Substitutions at an antibody interface with a DUF1499 domain-containing protein

The target is a DUF1499 domain-containing protein from Alphaproteobacteria, and the sequence used may be only one domain of it. The binder is an antibody Fv, a heavy-chain variable domain paired with a light-chain variable domain. Nothing here was measured at the bench: the structures, and every verdict on binding, are computed. Residues are numbered sequentially along each chain, not by an antibody numbering scheme.

Target sequence: MDFATLALTWKPNQFLVLPAGFAAKARAHLVSPSFGRPPDQVLDALKRVALAEPRTALLAEDRAKRRLALVQRSKTFRFPDYIDVEAVPLTGGQTALAIYSRARFGIRDFGVNRARVERWLAALKRELG

Starting design, heavy chain then light chain: VH: EVQLVESGGGLVQPGGSLRLSCAASGLTDNNGNWRWVRQAPGKGLEWVSLILFDGNTSYADSVKGRFIISRHNSKNILYLQMNSLRAEDTAVYFCARDLGLGDEKVWGQGTAVTVSA VL: DIQLTQSPSFLSASVGDRVTITCRASQGINDELAWYQQKPGRAPKLLIYAADILASGVPSRFSGSGSGTVFTLTISSLQPEDFATYYCQQEYRLPLTFGQGTKLEIK

Folding the sequences together gives this model.
């Protein structure tokens, strides 16, 4: 996922987090917190937090680009939500995240993608903070 | 069973106004996404407008500034106020409602609008 | 705006034939393409959404495929009730747009 060129759809079924000052075409819904850890450690913690949730699987990992791609499926119908992540190194030994979580189907997600990302960020703050 | 019934179509002169209604029955919620799609005689389908559950609206360029989509959530009624009508607005107008399961939708039967001097 | 071009615009086939209709988008739309069937005097009926997901109640002889810019609708064994006009529609960007339609006649 190239977060700089990402364009959001018109559908209210997606949630985008970007680092402060990140040059991107899309406007983020939330600015990422910063973590005082190396990018690899932040990415590993996020992967651990995400994979602890039910129906969540890793689709791809690119350590050189500090990127993850994940899927979380709904309980009854197994509808996929896709989550792309990049750990972004900042100045001063800080790391922030770019995260894009969205439903594959439908127009409305009932706030699920926002809730997922906020829940993962809260767990990261507890673990890394 | 969810059903949609359009009404309010008819014959109107150029420059006139008409208000279409689309009544839904069998819905378990009263807040969803709706759209209008039209079809001129012998032609293909054309998207006209949509209104989302959060109230956001969008319009095709051909109707912007002339048509107003609105709804009454507790009655499950969708409206299309059509102003400054033109001959090219002549069509059958269909409403559709998202069902919230994937991209599944229900459609009405359509109501005919004729704009003629 | 994203233009959708269907081919063929008109198709004549016999009951039992395999039929394929193509929809080509003027730019990438990922998998956000729907297929509709419309019979004369009737509302459109959703057949396929998200390029390859069969809508509820649609016979399994219908299938969809494709991503990006090229999509196909296939009817594996044509039935008499499949006489209709078929439209593709993209939901990737506003304005929402339809293909020009493919009229399928059964010999």
């Amino acid at each position: 996922m190239d977060f700089a060129t990402l364009a959001l759809t018109w559908k209210p079924n997606q949630f985008l987090v970007l680092p402060a000052g990140f040059a991107a075409k899309a406007r983020a819904h939330l600015v990422s917190p910063s973590f005082g850890r190396p990018p690899d450690q932040v990415l590993d913690a996020l992967k651990r937090v995400a994979l602890a949730e039910p129906r969540t699987a890793l689709l791809a990992e690119d350590r050189a680009k500090r990127r993850l791609a994940l899927v979380q499926r709904s309980k009854t119908f197994r509808f996929p939500d896709y989550i792309d992540v990049e750990a972004v190194p900042l100045t001063g030994g800080q790391t922030a995240l770019a995260i894009y979580s969205r439903a594959r189907f439908g127009i409305r997600d009932f706030g699920v993608n926002r809730a997922r990302v906020e829940r993962w960020l809260a767990a990261l703050k507890r673990e890394l903070g | 069973e969810v059903q949609l019934v359009e009404s309010g179509g008819g014959l109107v002169q150029p420059g006139g106004s008409l208000r279409l209604s689309c009544a839904a029955s069998g819905l378990t919620d009263n807040n969803g996404n709706w759209r209008w799609v039209r079809q001129a005689p012998g032609k293909g389908l054309e998207w006209v407008s949509l209104i989302l559950f959060d109230g956001n609206t969008s319009y095709a360029d051909s109707v912007k500034g002339r048509f107003i989509i609105s709804r009454h959530n507790s009655k499950n009624i969708l409206y299309l106020q059509m102003n400054s009508l033109r001959a090219e607005d002549t069509a059958v107008y269909f409403c559709a409602r998202d069902l919230g399961l994937g991209d599944e939708k229900v459609w009405g039967q359509g109501t005919a609008v004729t704009v003629s001097a | 705006d994203i233009q959708l071009t269907q081919s063929p615009s008109f198709l004549s086939a016999s009951v039992g034939d395999r039929v394929t209709i193509t929809c080509r988008a003027s730019q990438g739309i990922n998998d956000e393409l729907a297929w509709y069937q419309q019979k004369p005097g009737r509302a459109p009926k959703l057949l396929i959404y998200a390029a390859d997901i069969l809508a509820s109640g649609v016979p399994s002889r219908f299938s969809g495929s494709g991503s990006g810019t090229v999509f196909t609708l296939t009817i594996s064994s044509l039935q008499p009730e499949d006489f209709a006009t078929y439209y593709c529609q993209q939901e990737y960007r506003l304005p929402l747009t339809f293909g020009q339609g493919t009229k399928l006649e059964i010999k």

In the modelled complex, the antibody sits on a largely hydrophobic patch edged with positive charge. Target W10 and P12 lie on one loop, F105 and I107 on another, with F77 and F79 close by; target K11, R104 and R108 supply the charge. Heavy-chain L50 and light-chain L94 and L96 pack on W10, where the backbone of light-chain E91 also hydrogen-bonds. Heavy-chain L52 and F53 lie against P12, F53 also reaching R108, while heavy-chain L101 covers F77 and F79. The heavy-chain D103 side chain hydrogen-bonds to the backbone of G106, and the backbone of heavy-chain N31 bonds to R108. On the light chain, Y49, A50 and I53 pack on F105, D31 and D52 form salt bridges with R104, and E32 forms one with K11. This design is the first template, and each round below alters the best version so far.

The first round combines light-chain N30E + D52Y. N30, in CDR-L1, has no steady contact with the target, whereas D52, in CDR-L2, holds a salt bridge with target R104. Bottom line on N30E + D52Y: much poorer predicted binding, so the template stands. The model finds no placement of the variant that can be trusted, so no new contacts can be read. A likely factor is that tyrosine carries no negative charge to pair with R104, though the effect of N30E cannot be separated from it.

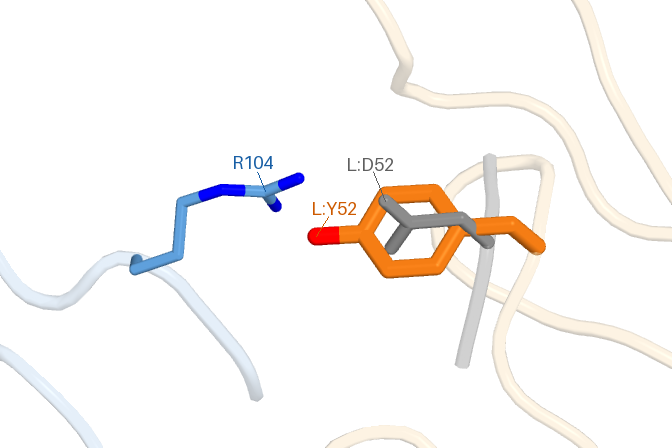
Light-chain D52Y beside target R104, with the old side chain in gray, the new one in orange and the target residue in blue. Here and below, any dashes link polar atoms that lie close in one sampled model; the text goes by what most predictions agree on, which may be fewer bonds.

The next round pairs light-chain Y49F + Y92T. Y49 is a framework residue packed on target F105; Y92, in CDR-L3, makes only slight contact with T9 and W10. Y49F + Y92T seems, by prediction, to diminish affinity severely, and neither change is kept. Again the modelled pose is too uncertain to interpret. Phenylalanine preserves the ring at position 49, while threonine removes the one at 92, so the second change may be the more disruptive; the pair does not settle it.

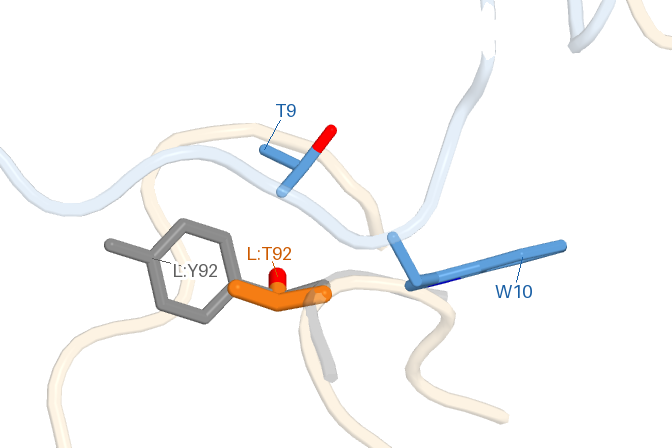
Light-chain Y92T laid onto the earlier design's pose, with target T9 and W10.

Two heavy-chain loops change together in F53L + D103G. F53, in CDR-H2, packs on target P12 and R108, and D103, in CDR-H3, uses its side chain to hydrogen-bond to the backbone of G106. The F53L + D103G variant's predicted affinity for the target decreases greatly, and the template is unchanged. The interface cannot be modelled reliably. Glycine has no side chain with which to make the G106 bond, and leucine lacks the aromatic ring of F53; either loss could contribute.

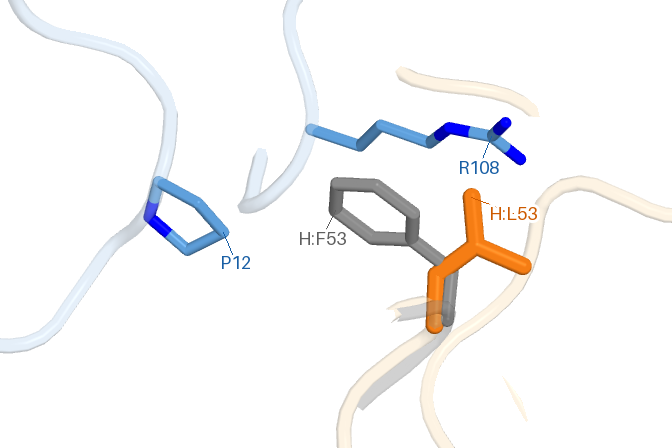
Heavy-chain F53L laid onto the earlier design's pose, with target P12 and R108.

Heavy-chain L101I + G102H alters two neighbors in CDR-H3. L101 packs on target F77 and F79, while G102 lightly meets F79, F105 and G106. Logged for L101I + G102H: predicted affinity for the target is maintained, with no real gain, so neither substitution is carried forward. I101 now packs on F79 and F110, H102 packs on F79, and heavy-chain N33 gains contact with I107. The likely reason for the near tie is that one hydrophobic side chain replaces another at 101, while contact with F79 persists.

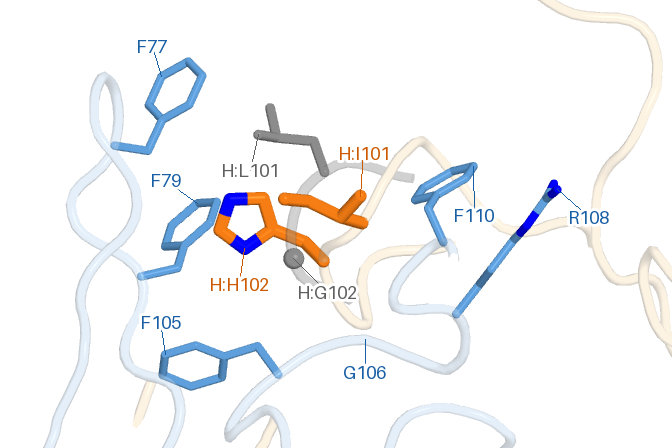
Heavy-chain L101I and G102H with target F77, F79, F105, G106, R108 and F110.

Heavy-chain L52I is a single substitution in CDR-H2. In the template, L52 packs on target P12. For this binder, L52I is predicted to help binding, and by a large margin; I52 enters the template. It packs on W10 and I107 as well as P12. Around it, heavy-chain N33 and F53 gain packing on I107, and D103 gains packing on F105. Leucine and isoleucine are equally greasy and have the same number of atoms, so the benefit probably comes from shape: isoleucine branches nearer the backbone, which may suit this pocket better.

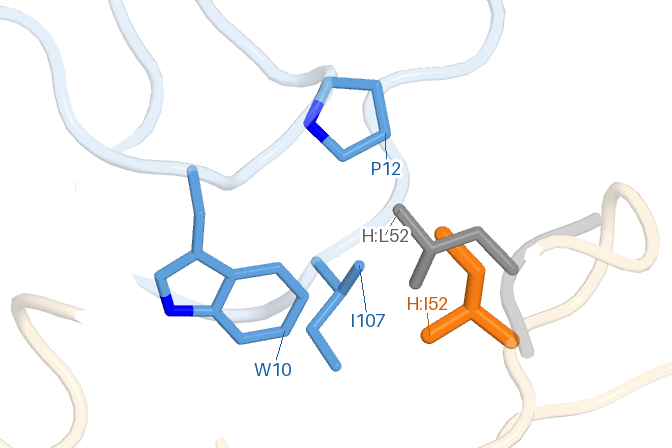
Heavy-chain L52I with target W10, P12 and I107.

With I52 in place, the next variant carries heavy-chain R35K + light-chain Y92R. R35, in CDR-H1, only grazes target I107, and Y92 now packs on T9. R35K + Y92R versus the template: much weaker, according to the prediction, and both are dropped. No dependable pose emerges. Lysine keeps the positive charge at 35, but arginine puts a charged, flexible chain where an aromatic ring had packed. That makes Y92R a plausible contributor, not a proven one.

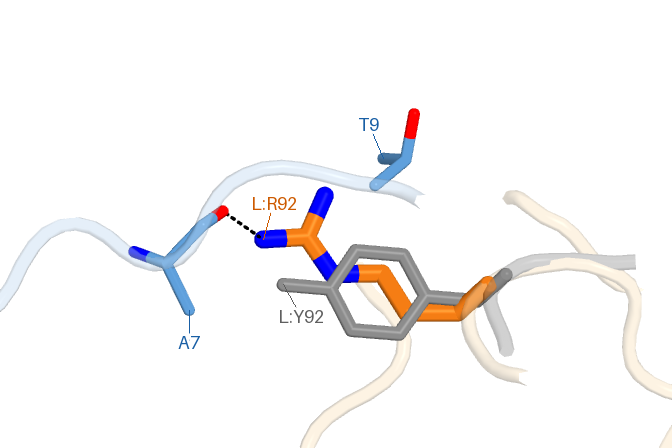
Light-chain Y92R with target A7 and T9.

Heavy-chain D103M is tested alone. D103 packs on target F105, and its side chain hydrogen-bonds to the backbone of G106. Bottom line on D103M: poorer predicted binding, and D103 stays. M103 still packs on F105, but the bond to G106 is gone. Because the greasy contact survives, the lost polar one is the likeliest explanation; methionine's side chain is a poor substitute for a carboxylate in hydrogen bonding.

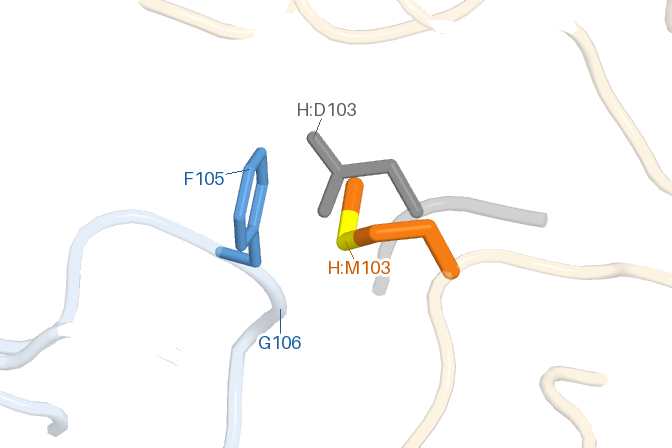
Heavy-chain D103M with target F105 and G106.

Light-chain R93P changes a CDR-L3 residue that makes slight contact with target A7, L8 and W10. R93P seems to leave predicted affinity intact, but without an advantage it is not adopted. The modelled pose itself is different, with P93 now packing on L58. The similar outcome therefore does not show that proline fits the original arrangement, and the contacts do not explain why the two come out level.

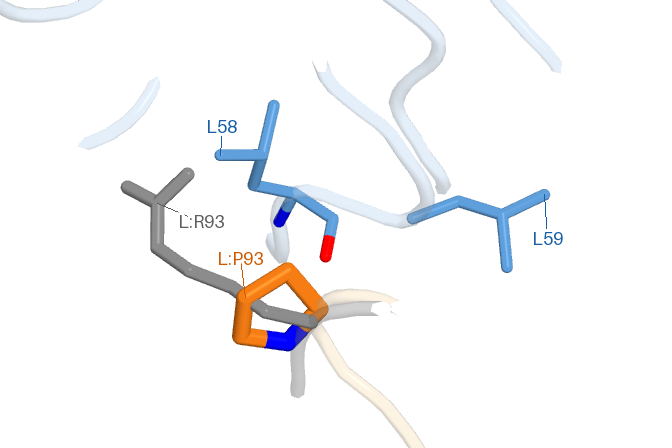
Light-chain R93P, with the old binder laid onto the new pose, and target L58 and L59.

The following round joins heavy-chain N33F + light-chain Y92L. N33, in CDR-H1, packs on target I107, and Y92 packs on T9. The N33F + Y92L variant's affinity for the target is predicted to decrease sharply, so both original residues remain. The model offers no pose firm enough to describe. Phenylalanine is much bulkier than asparagine and may crowd the space beside I107, while leucine removes the ring at 92; the two effects remain entangled.

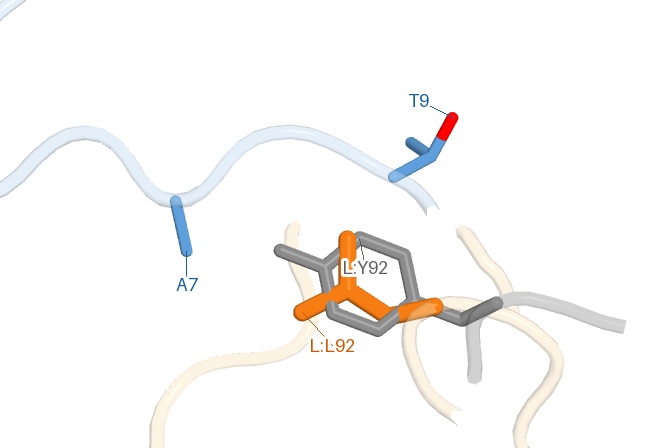
Light-chain Y92L with target A7 and T9.

Heavy-chain F53M returns to position 53, this time by itself. F53 packs on target P12, I107 and R108. Logged for F53M: predicted affinity for the target is far worse, and F53 is retained. The variant's placement is unreliable, so its contacts cannot be compared. Methionine is hydrophobic but not aromatic, which suggests that the flat, rigid ring matters here beyond its greasiness.

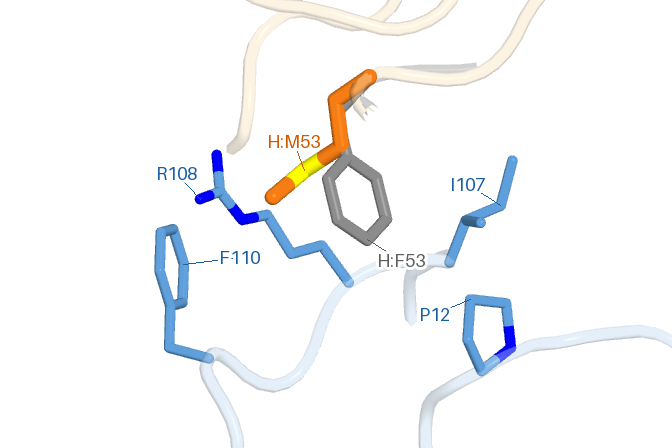
Heavy-chain F53M laid onto the earlier design's pose, with target P12, I107, R108 and F110.

Heavy-chain G32D + light-chain Y92F comes next. G32, in CDR-H1, has no steady target contact; Y92 packs on target T9. For this binder, G32D + Y92F is predicted to help binding, and both substitutions join the template. D32 still makes no steady contact. F92 packs on A7, L8 and T9, and its backbone hydrogen-bonds with the backbone of W10. Losing tyrosine's hydroxyl makes the ring less polar, which may favor this packing, although a contribution from D32 cannot be excluded.

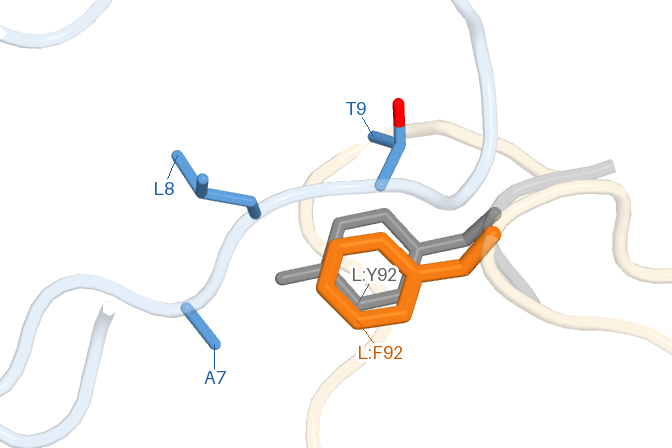
Light-chain Y92F with target A7, L8 and T9.

Heavy-chain N31D + light-chain I53T follows. N31, in CDR-H1, now touches target R108 only lightly, while I53, in CDR-L2, packs on F105. N31D + I53T versus the template: stronger, by prediction, and both are carried forward. D31 lightly meets R108 and F110; T53 makes only slight contact with R104 and F105; and the backbone of light-chain A50 gains a hydrogen bond to R104. A negative charge near R108 is a reasonable source of benefit, but the pair does not show which substitution matters.

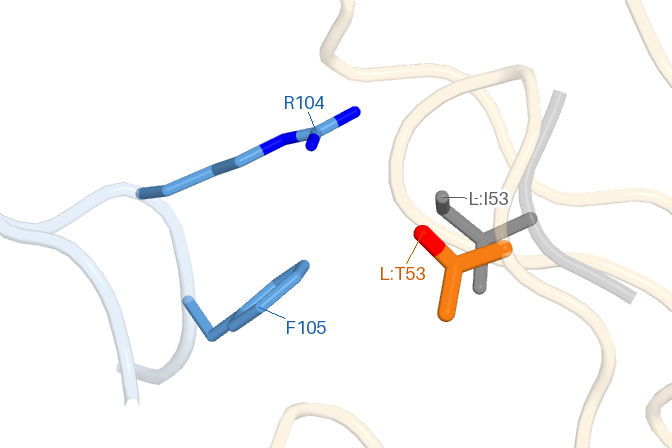
Light-chain I53T with target R104 and F105.

Light-chain F92L examines position 92 on its own. F92 packs on target A7 and T9, with a backbone-to-backbone hydrogen bond to W10. Bottom line on F92L: much poorer predicted binding, and F92 stays. L92 keeps the backbone bond and the packing on T9 but loses A7, while heavy-chain I52 gains packing on P12. The missing aromatic surface probably contributes, yet so modest a change in contacts does not fully account for so large a drop.

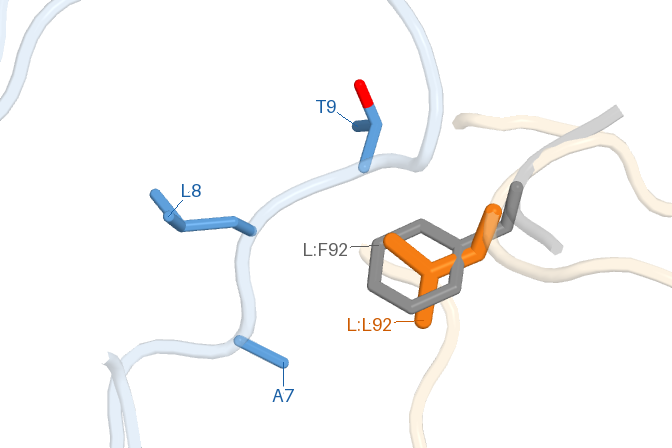
Light-chain F92L with target A7, L8 and T9.

Heavy-chain D103Y + light-chain L96T places a substitution in each chain's third loop. D103 packs on target F105 and bonds through its side chain to the backbone of G106; L96 packs on W10. D103Y + L96T seems, by prediction, to diminish affinity, and the template is kept. Y103 packs on F79 and F105 but loses the G106 bond, and T96 only brushes W10, even as light-chain R93 gains a hydrogen bond to the backbone of L8. The likely cost is a polar contact lost at one site, greasy contact lost at the other, or both.

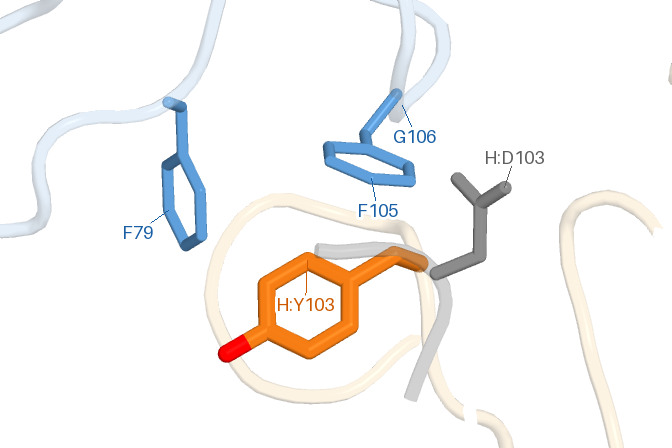
Heavy-chain D103Y with target F79, F105 and G106.

Heavy-chain D31S + I52D changes CDR-H1 and CDR-H2. D31 lightly touches target R108 and F110, while I52 packs on W10 and I107. The D31S + I52D variant's affinity for the target is predicted to decrease greatly, and neither is retained. S31 gains a hydrogen bond to R108, but D52 has no steady contact, and heavy-chain F53 loses its packing on I107. A charged side chain is poorly suited to a greasy pocket, so I52D is the likelier cause, though the pair does not isolate it.

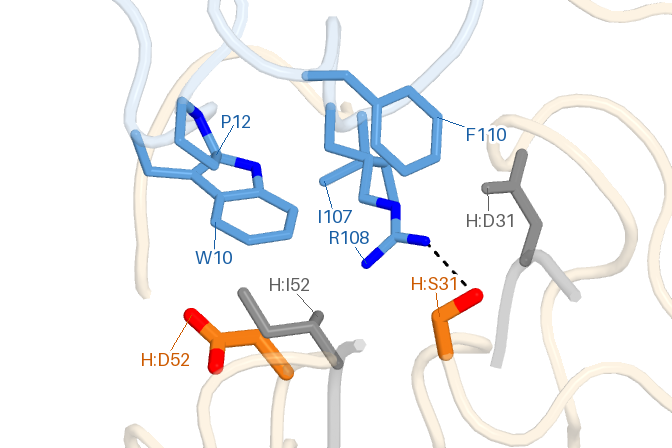
Heavy-chain I52D and D31S with target W10, P12, I107, R108 and F110.

The best design overall is therefore the template left by N31D + I53T. It carries heavy-chain N31D, G32D and L52I with light-chain I53T and Y92F, and is predicted to bind far more strongly than the starting design.

Final design, heavy chain then light chain: VH: EVQLVESGGGLVQPGGSLRLSCAASGLTDNDDNWRWVRQAPGKGLEWVSLIIFDGNTSYADSVKGRFIISRHNSKNILYLQMNSLRAEDTAVYFCARDLGLGDEKVWGQGTAVTVSA VL: DIQLTQSPSFLSASVGDRVTITCRASQGINDELAWYQQKPGRAPKLLIYAADTLASGVPSRFSGSGSGTVFTLTISSLQPEDFATYYCQQEFRLPLTFGQGTKLEIK

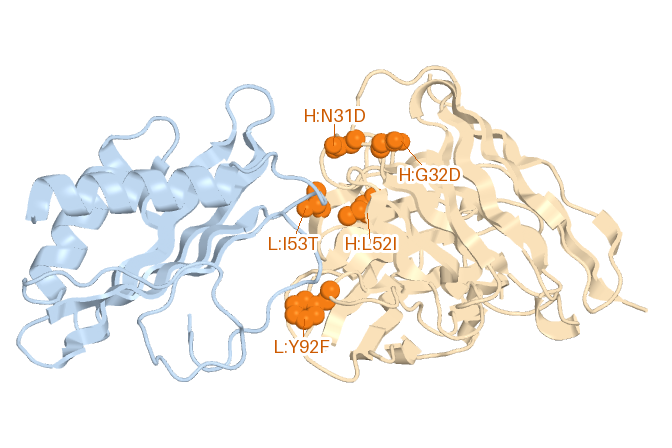
The whole final complex, with the target in pale blue, the binder in pale orange and the side chains that differ from the start as orange spheres.

What the predictions favor is a greasy center with well-placed polar contacts around it. Target W10 is the hub, covered by heavy-chain L50 and I52 and light-chain L94 and L96. Heavy-chain position 52 wants a hydrophobic side chain, and isoleucine clearly outdoes leucine there; aspartate fares badly, though only in a pair. Heavy-chain position 53 wants phenylalanine against P12, I107 and R108, since methionine alone is costly. Light-chain position 92 favors an aromatic residue: leucine alone is a large setback, and the preference for phenylalanine over tyrosine rests on a paired change.

Heavy-chain position 103 wants an aspartate that can reach the backbone of G106; methionine keeps the greasy contact and still loses ground. Acidic light-chain residues suit the target's positive rim, with D31 and D52 facing R104 and E32 facing K11, but only D52 was changed, and not alone. Heavy-chain positions 101 and 102 appear more tolerant. The designs to avoid, on these predictions, are those that put charge into the pocket around W10 and I107, strip the rings from heavy-chain 53 or light-chain 92, or give up the bond to G106 for extra greasy surface.